Q: The target is HybE, a [NiFe]-hydrogenase assembly chaperone from Burkholderiales, with this sequence: MKPLLEPRVQALVAYFERVQAERMQGIPLLNAALRVEAIGFEWSTTEGDDPVAEGVLITPWFMSLVRLPALALPHHGRVGRSFVRDFGSERFDFIGAHDPAIGYHETCALFSPMGEFATQALARETARQGLALTRPAPQGTPPPVPSRRAFFLGGRA

The starting minibinder is: NNIKSRERRERYKKEVKEMIKKYEGDEEVKETLKKYLELLEEFDEHQIDPVMRLAESYVEEVEQ

Predicted starting complex, target first:
């Protein structure tokens, strides 16, 4: 039985919308041109045991790769710890996170802060280009794990 | 490695506290840096790096 992707992704978005509304009021340098948005979430094709959704989350103060398990799992002490994970055809360092509404999930920051994006459309385009570089994989073993910054700059300015 | 992420929060808090002391004579800058410090104290470990980047970017703008 495949869990529904859309409710999981909406829970993630709602959580960060709540963080923005409740915790980021009056904080300078949030990009007012942007809103929280999930980009291109799909179930991983490389997971064997439990499904994990892979996508990008845009917020006014960061953009991250997200690994989002299908189930709201307990964190088992992983919050704040780093793990090397597959994400599509690439590998990145992810940090464990947890919220009661969405459970355990993992993030890899790509941009922080978000001042270089003049519009939501530009942020969305960057997210889509980054995802495309992880999907579908070219043949062969990729080079050593790139820095997050070099990966995205190589695709777009 | 995971120990380093917990130490990162304390290091970030210390750095922002030093910024607050540096700008003690500028009430607007001091008040703003205190907001970043509060977020560093309250957010989960995965959320503090973006907050620290905001604080750093803010100080860079002040110094220009």
């Amino acid at each position: 039985m495949k869990p529904l992707l859309e409710p999981r992704v909406q829970a993630l978005v709602a959580y960060f919308e709540r963080v923005q509304a409740e915790r980021m009021q009056g904080i300078p340098l949030l990009n007012a041109a942007l809103r929280v948005e999930a980009i291109g979430f799909e179930w991983s094709t490389t997971e064997g045991d439990d499904p994990v959704a892979e996508g990008v989350l845009i917020t006014p103060w960061f953009m991250s790769l997200v690994r989002l398990p299908a189930l709201a799992l307990p964190h088992h002490g992983r919050v704040g710890r780093s793990f090397v994970r597959d994400f599509g055809s690439e590998r990145f360092d992810f940090i464990g996170a947890h919220d009661p509404a969405i459970g355990y999930h993992e993030t890899c920051a790509l941009f922080s802060p978000m001042g270089e994006f003049a519009t939501q459309a530009l942020a969305r385009e960057t997210a889509r280009q980054g995802l495309a570089l992880t999907r579908p994989a070219p043949q062969g073993t990729p080079p050593p794990v790139p820095s997050r910054r070099a990966f995205f700059l190589g695709g777009r300015a | 490695n995971n120990i380093k992420s917990r130490e990162r929060r304390e290091r970030y808090k210390k750095e922002v506290k030093e910024m607050i002391k540096k700008y003690e004579g500028d009430e607007e800058v001091k008040e703003t840096l205190k907001k970043y410090l509060e977020l560093l104290e309250e957010f989960d470990e995965h959320q503090i790096d973006p907050v620290m980047r905001l604080a750093e970017s803010y100080v860079e703008e002040v110094e220009q």

A: All structures and mutation effects here come from computational prediction, not measurement.

Q: What does H46N do in the binder's third helix?

A: The modelled interaction gets stronger. Histidine lies against the target's I95 and A97; asparagine keeps that contact and adds a hydrogen bond to T107. A smaller polar side chain seems to suit this strand surface. This variant becomes the parent, the design that further mutations build on.

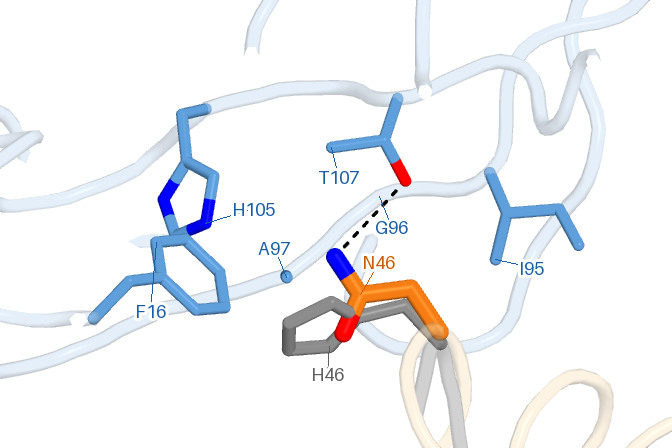
H46N near target I95, A97 and T107, with the old side chain gray, the new one orange and target residues blue. In every panel, a dashed line is a polar contact in that particular model; the discussion ignores those that don't recur across predictions.

Q: And S5A, in the first helix?

A: Computed binding holds steady. Alanine still meets target G80 but lacks the hydroxyl that hydrogen-bonds to its backbone, so that bond appears dispensable. The parent keeps serine.

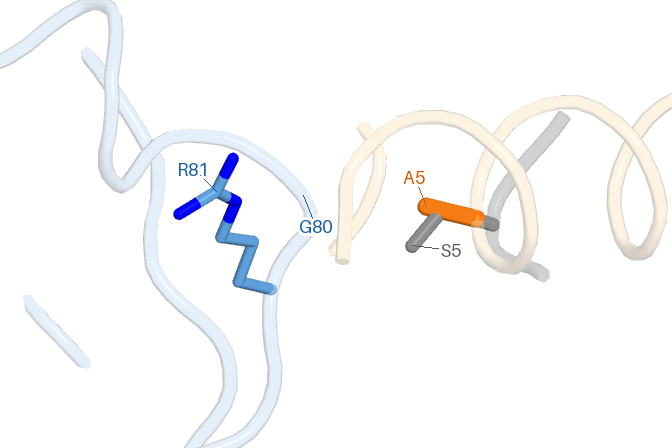
S5A beside target G80 and R81.

Q: What about Y36F/S57A?

A: Computed binding goes up. In the second helix, phenylalanine keeps tyrosine's contact with target I27 and P28 while giving up a hydrogen bond to the P28 backbone. In the third, serine only grazes target L29 and P113, whereas alanine settles against P113. Both mutations remove a hydroxyl beside nonpolar loop residues, which may help, though this variant cannot divide the credit.

Elsewhere, binder N46 now hydrogen-bonds to target H105, binder S5 loses its bond to G80, and binder D44 comes near the like-charged target D99. Both mutations carry forward.

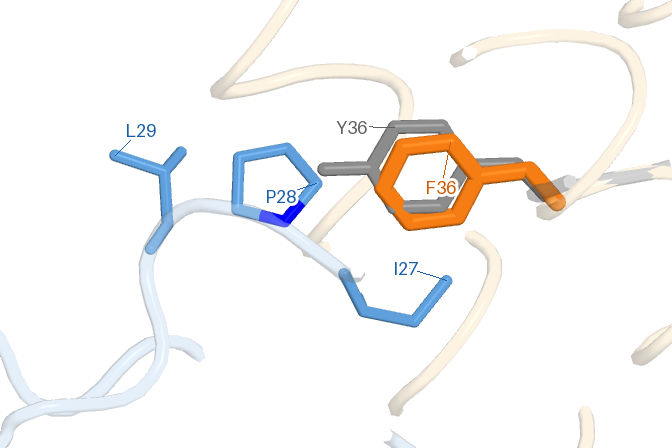
Y36F with target I27, P28 and L29.

Q: How does N46R fare?

A: The modelled interaction becomes much weaker. Arginine retains the contact with target A97 and the hydrogen bond to H105, and also reaches F16. The contacts alone don't explain the drop, but a long, positive side chain may be hard to accommodate here. Asparagine stays.

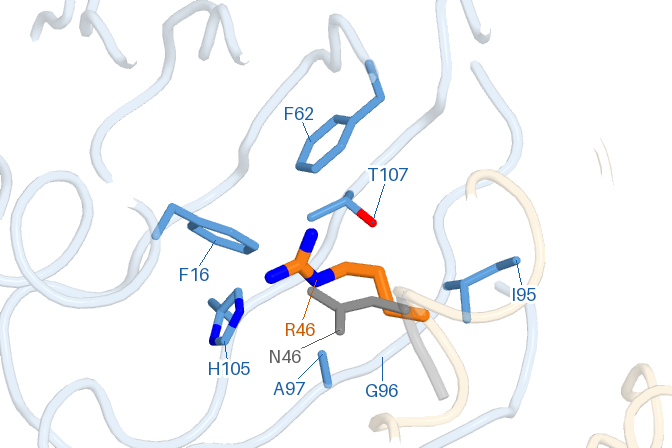
N46R among target F16, A97 and H105.

Q: What happens with R8M/K35R?

A: There is no real change in computed binding. In the first helix, R8 only brushes target G80 and I95, and methionine finds no lasting contact. In the second, arginine replaces lysine's glancing contact with a hydrogen bond to the target's Q25 backbone and a closer fit against I27. Binder L54 also loses touch with target P113. Neither mutation is kept.

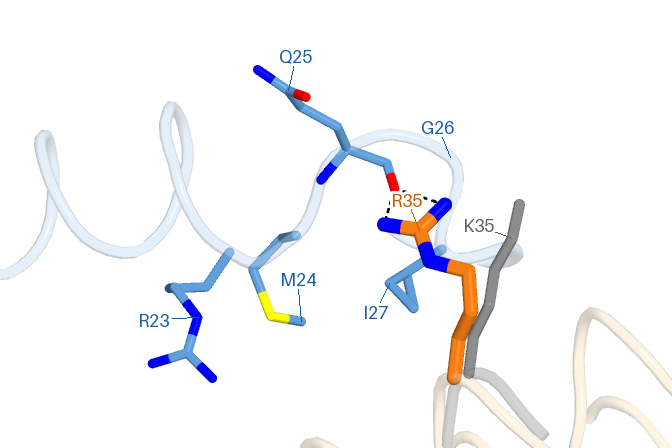
K35R beside target Q25, G26 and I27.

Q: And L54F, in the third helix?

A: Computed binding falls sharply. Leucine nestles among target L29, W61 and P113. Phenylalanine touches these and also I27 and L30, but binder R53 loses contact with target S112. The ring may be too bulky for this hydrophobic site, disturbing the neighbouring fit despite reaching more residues. Leucine remains.

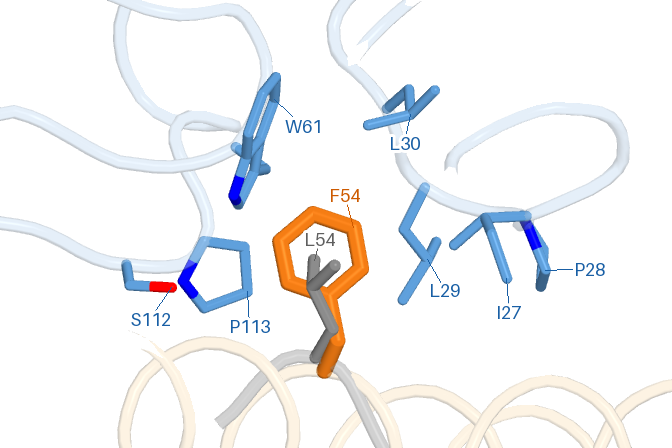
L54F amid target I27, L29, L30, W61 and P113.

Q: What does N46D do?

A: It leaves the modelled interaction about as strong. Aspartate, close to asparagine in size, rests on target I95 and A97 without the hydrogen bond to H105. Meanwhile, binder S5 regains its bond to G80, and binder D44 no longer sits close to target D99. Size may matter more at position 46 than a particular bond. The parent is unchanged.

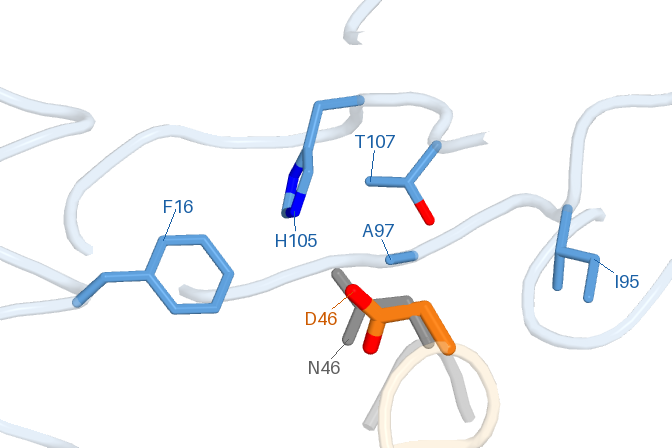
N46D near target I95, A97 and H105.

Q: How about D44S/N46T?

A: Computed binding stays level. In the loop before the third helix, serine removes a negative charge near target D99 and only skims A97 and H98. Threonine fits against target I95, A97 and T107 without bonding to H105, and the bond from binder S5 to G80 returns. A compact residue again seems acceptable at 46, but the pair offers no net gain and is dropped.

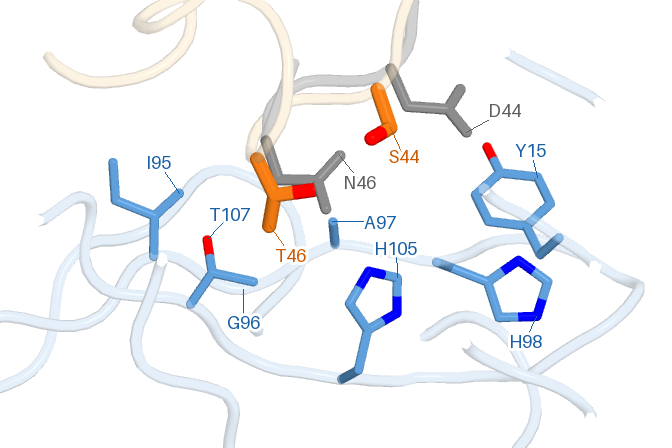
D44S/N46T with target I95, A97, H98 and T107.

Q: What comes of P50L/L54N, both in the third helix?

A: A far weaker modelled interaction. Leucine at 50 keeps proline's contact with target F62, and its backbone hydrogen-bonds to S112. Asparagine at 54 also bonds to S112 and still meets P113, but abandons L29 and W61. Binder N46 loses its bond to H105, and binder Q47 leaves target F16. New polar bonds probably cannot replace the hydrophobic contact at 54, although either mutation could be responsible. Both are discarded.

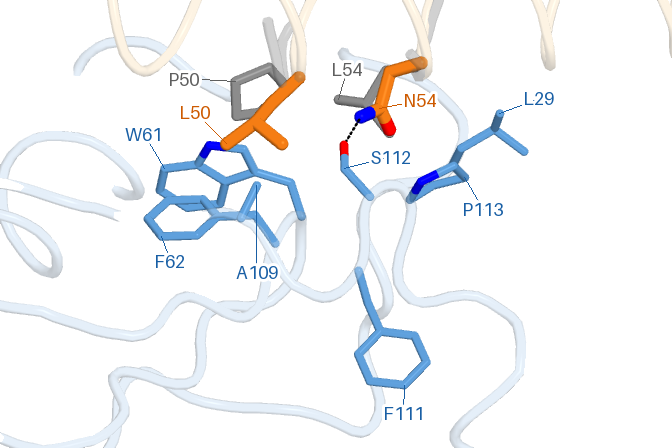
P50L/L54N with target L29, W61, F62, S112 and P113.

Q: And R53N, in the same helix?

A: Here computed binding goes up. Arginine simply leans on target S112, while asparagine hydrogen-bonds to both its side chain and its backbone. The short amide seems well placed to pair with this loop. Binder P50 now meets S112 too, though binder L54 loses contact with P113. R53N joins the parent.

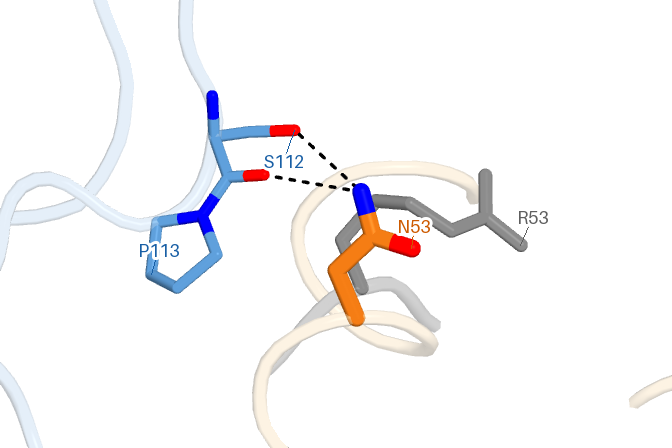
R53N next to target S112 and P113.

Q: What does K35R do alone?

A: The modelled interaction is essentially unchanged. Lysine only skirts the target loop from Q25 to I27; arginine lies along I27 and hydrogen-bonds to the backbones of R23 and Q25. Such bonds may gain little over those to water, especially when they restrain a flexible side chain. Lysine stays.

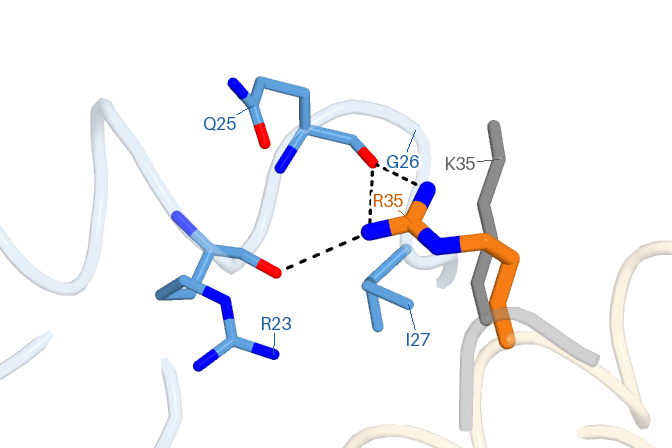
K35R with target R23, Q25, G26 and I27.

Q: How does E45P fare, at the start of the third helix?

A: Computed binding hardly moves. Glutamate rests against target G80, and proline touches both V79 and G80. A helix's first turn often tolerates proline, and the charge appears unnecessary. The parent retains glutamate.

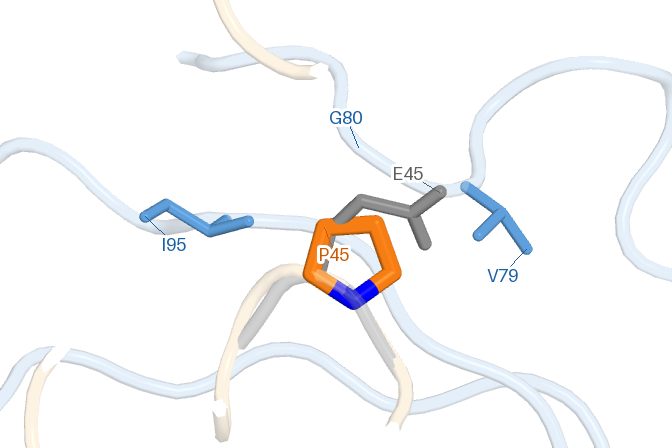
E45P beside target V79 and G80.

Q: What about F36Y?

A: The modelled interaction gets weaker. Either ring contacts target I27 and P28, and tyrosine restores the hydrogen bond to the P28 backbone. That bond may not repay the cost of taking the hydroxyl out of water. This reversal isolates position 36 and supports keeping phenylalanine, while the separate effect of S57A remains unknown.

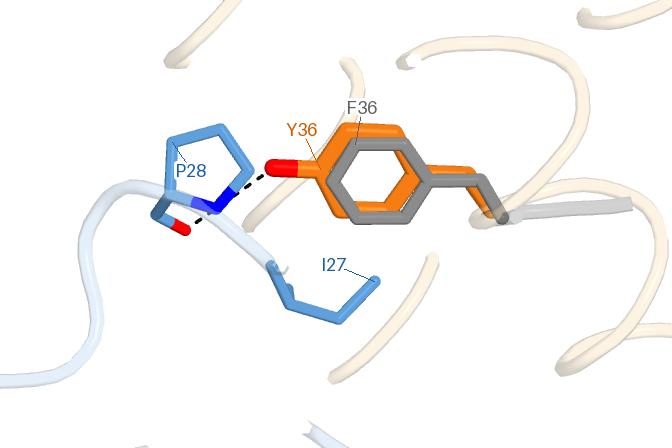
F36Y against target I27 and P28.

Q: And S5A on the current parent?

A: Again, computed binding is about the same. Serine now touches target G80 without a hydrogen bond, and alanine makes only faint contact. The position seems to contribute little, and serine stays.

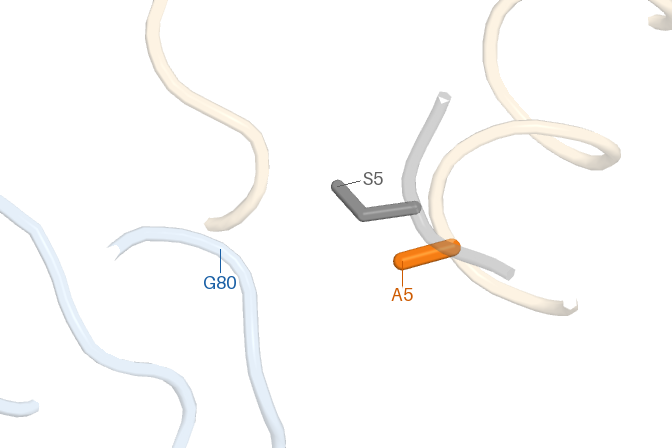
S5A near target G80.

Q: What happens with M19L, in the first helix?

A: It makes no appreciable difference to the modelled interaction. Neither residue has a persistent contact with the target, so this hydrophobic swap has little to act on. It is not adopted.

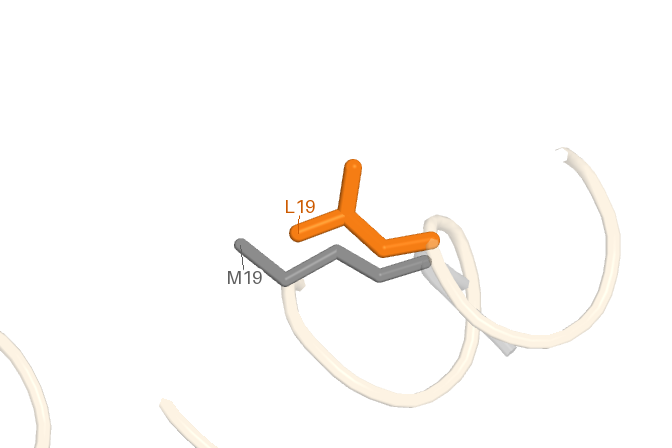
M19L, with no target residue close enough to be drawn.

Q: How about F43L/E45P?

A: Computed binding is similar to the parent's. From the binder's loop, F43 covers target V19, R23 and M24, whereas the smaller leucine reaches only R23. Proline again adds contact with target V79. Since E45P alone is neutral, the ring's wider coverage appears nonessential. Neither mutation carries forward.

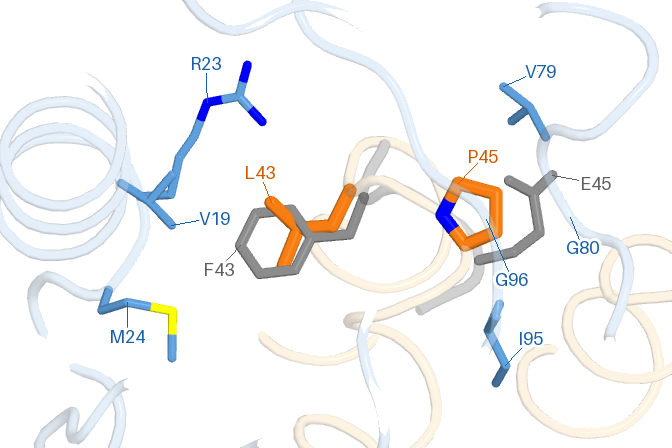
F43L/E45P with target V19, R23, M24, V79 and G80.

Q: What does E61K do, near the binder's C-terminus?

A: The modelled interaction stays much as it is. Glutamate lies against target L29, and lysine scarcely reaches it. Reversing the charge probably matters little beside an uncharged residue. Glutamate stays.

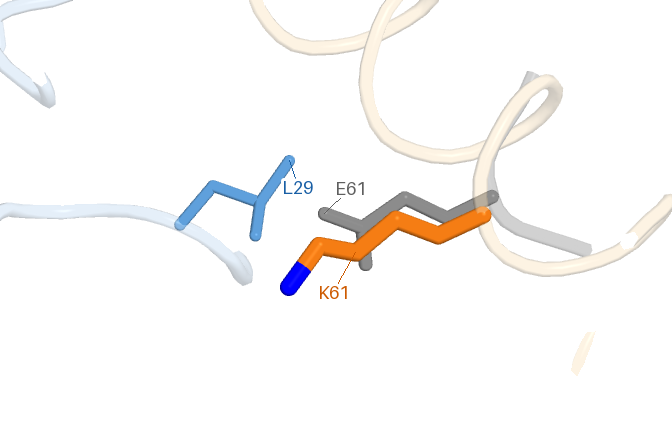
E61K beside target L29.

Q: Which design comes out best overall?

A: The one carrying Y36F/H46N/R53N/S57A. Its predicted binding is far stronger than the starting design's, and its interface is modelled with confidence. Its sequence is: NNIKSRERRERYKKEVKEMIKKYEGDEEVKETLKKFLELLEEFDENQIDPVMNLAEAYVEEVEQ

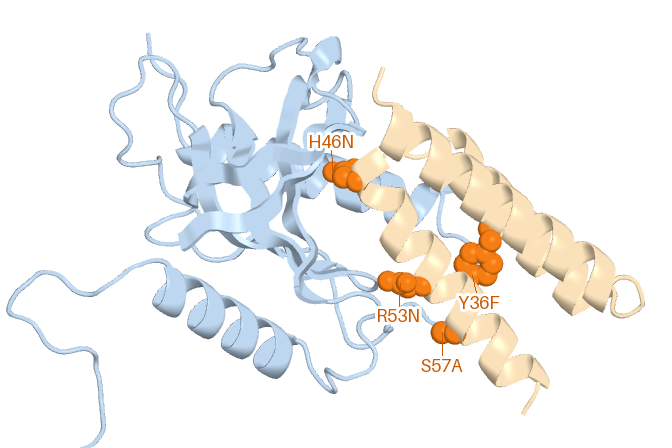
The whole final complex, with the target pale blue, the binder pale orange and side chains that differ from the start as orange spheres.

Q: What does this target want from a binder?

A: The predictions favor well-fitted nonpolar side chains and short polar ones. On the binder, that means phenylalanine at 36 against target I27 and P28, and leucine at 54 against L29 and W61. Position 46, over target I95 and A97, suits asparagine and tolerates aspartate or, alongside D44S, threonine. Asparagine at 53 pairs with target S112.

Binder P50 against F62 and A57 belong to the best design, though neither is varied alone. Binder L39 against M24 and I27, and the salt bridge from binder E42 to target R23, are present but untested. Positions 5, 8, 19, 35, 43, 44, 45 and 61 tolerate the mutations tried.

The predictions argue against arginine or histidine at 46, tyrosine at 36, arginine at 53, phenylalanine at 54 and the P50L/L54N pair. They favor a side chain that suits its site in size and polarity over one that merely adds contacts or hydrogen bonds.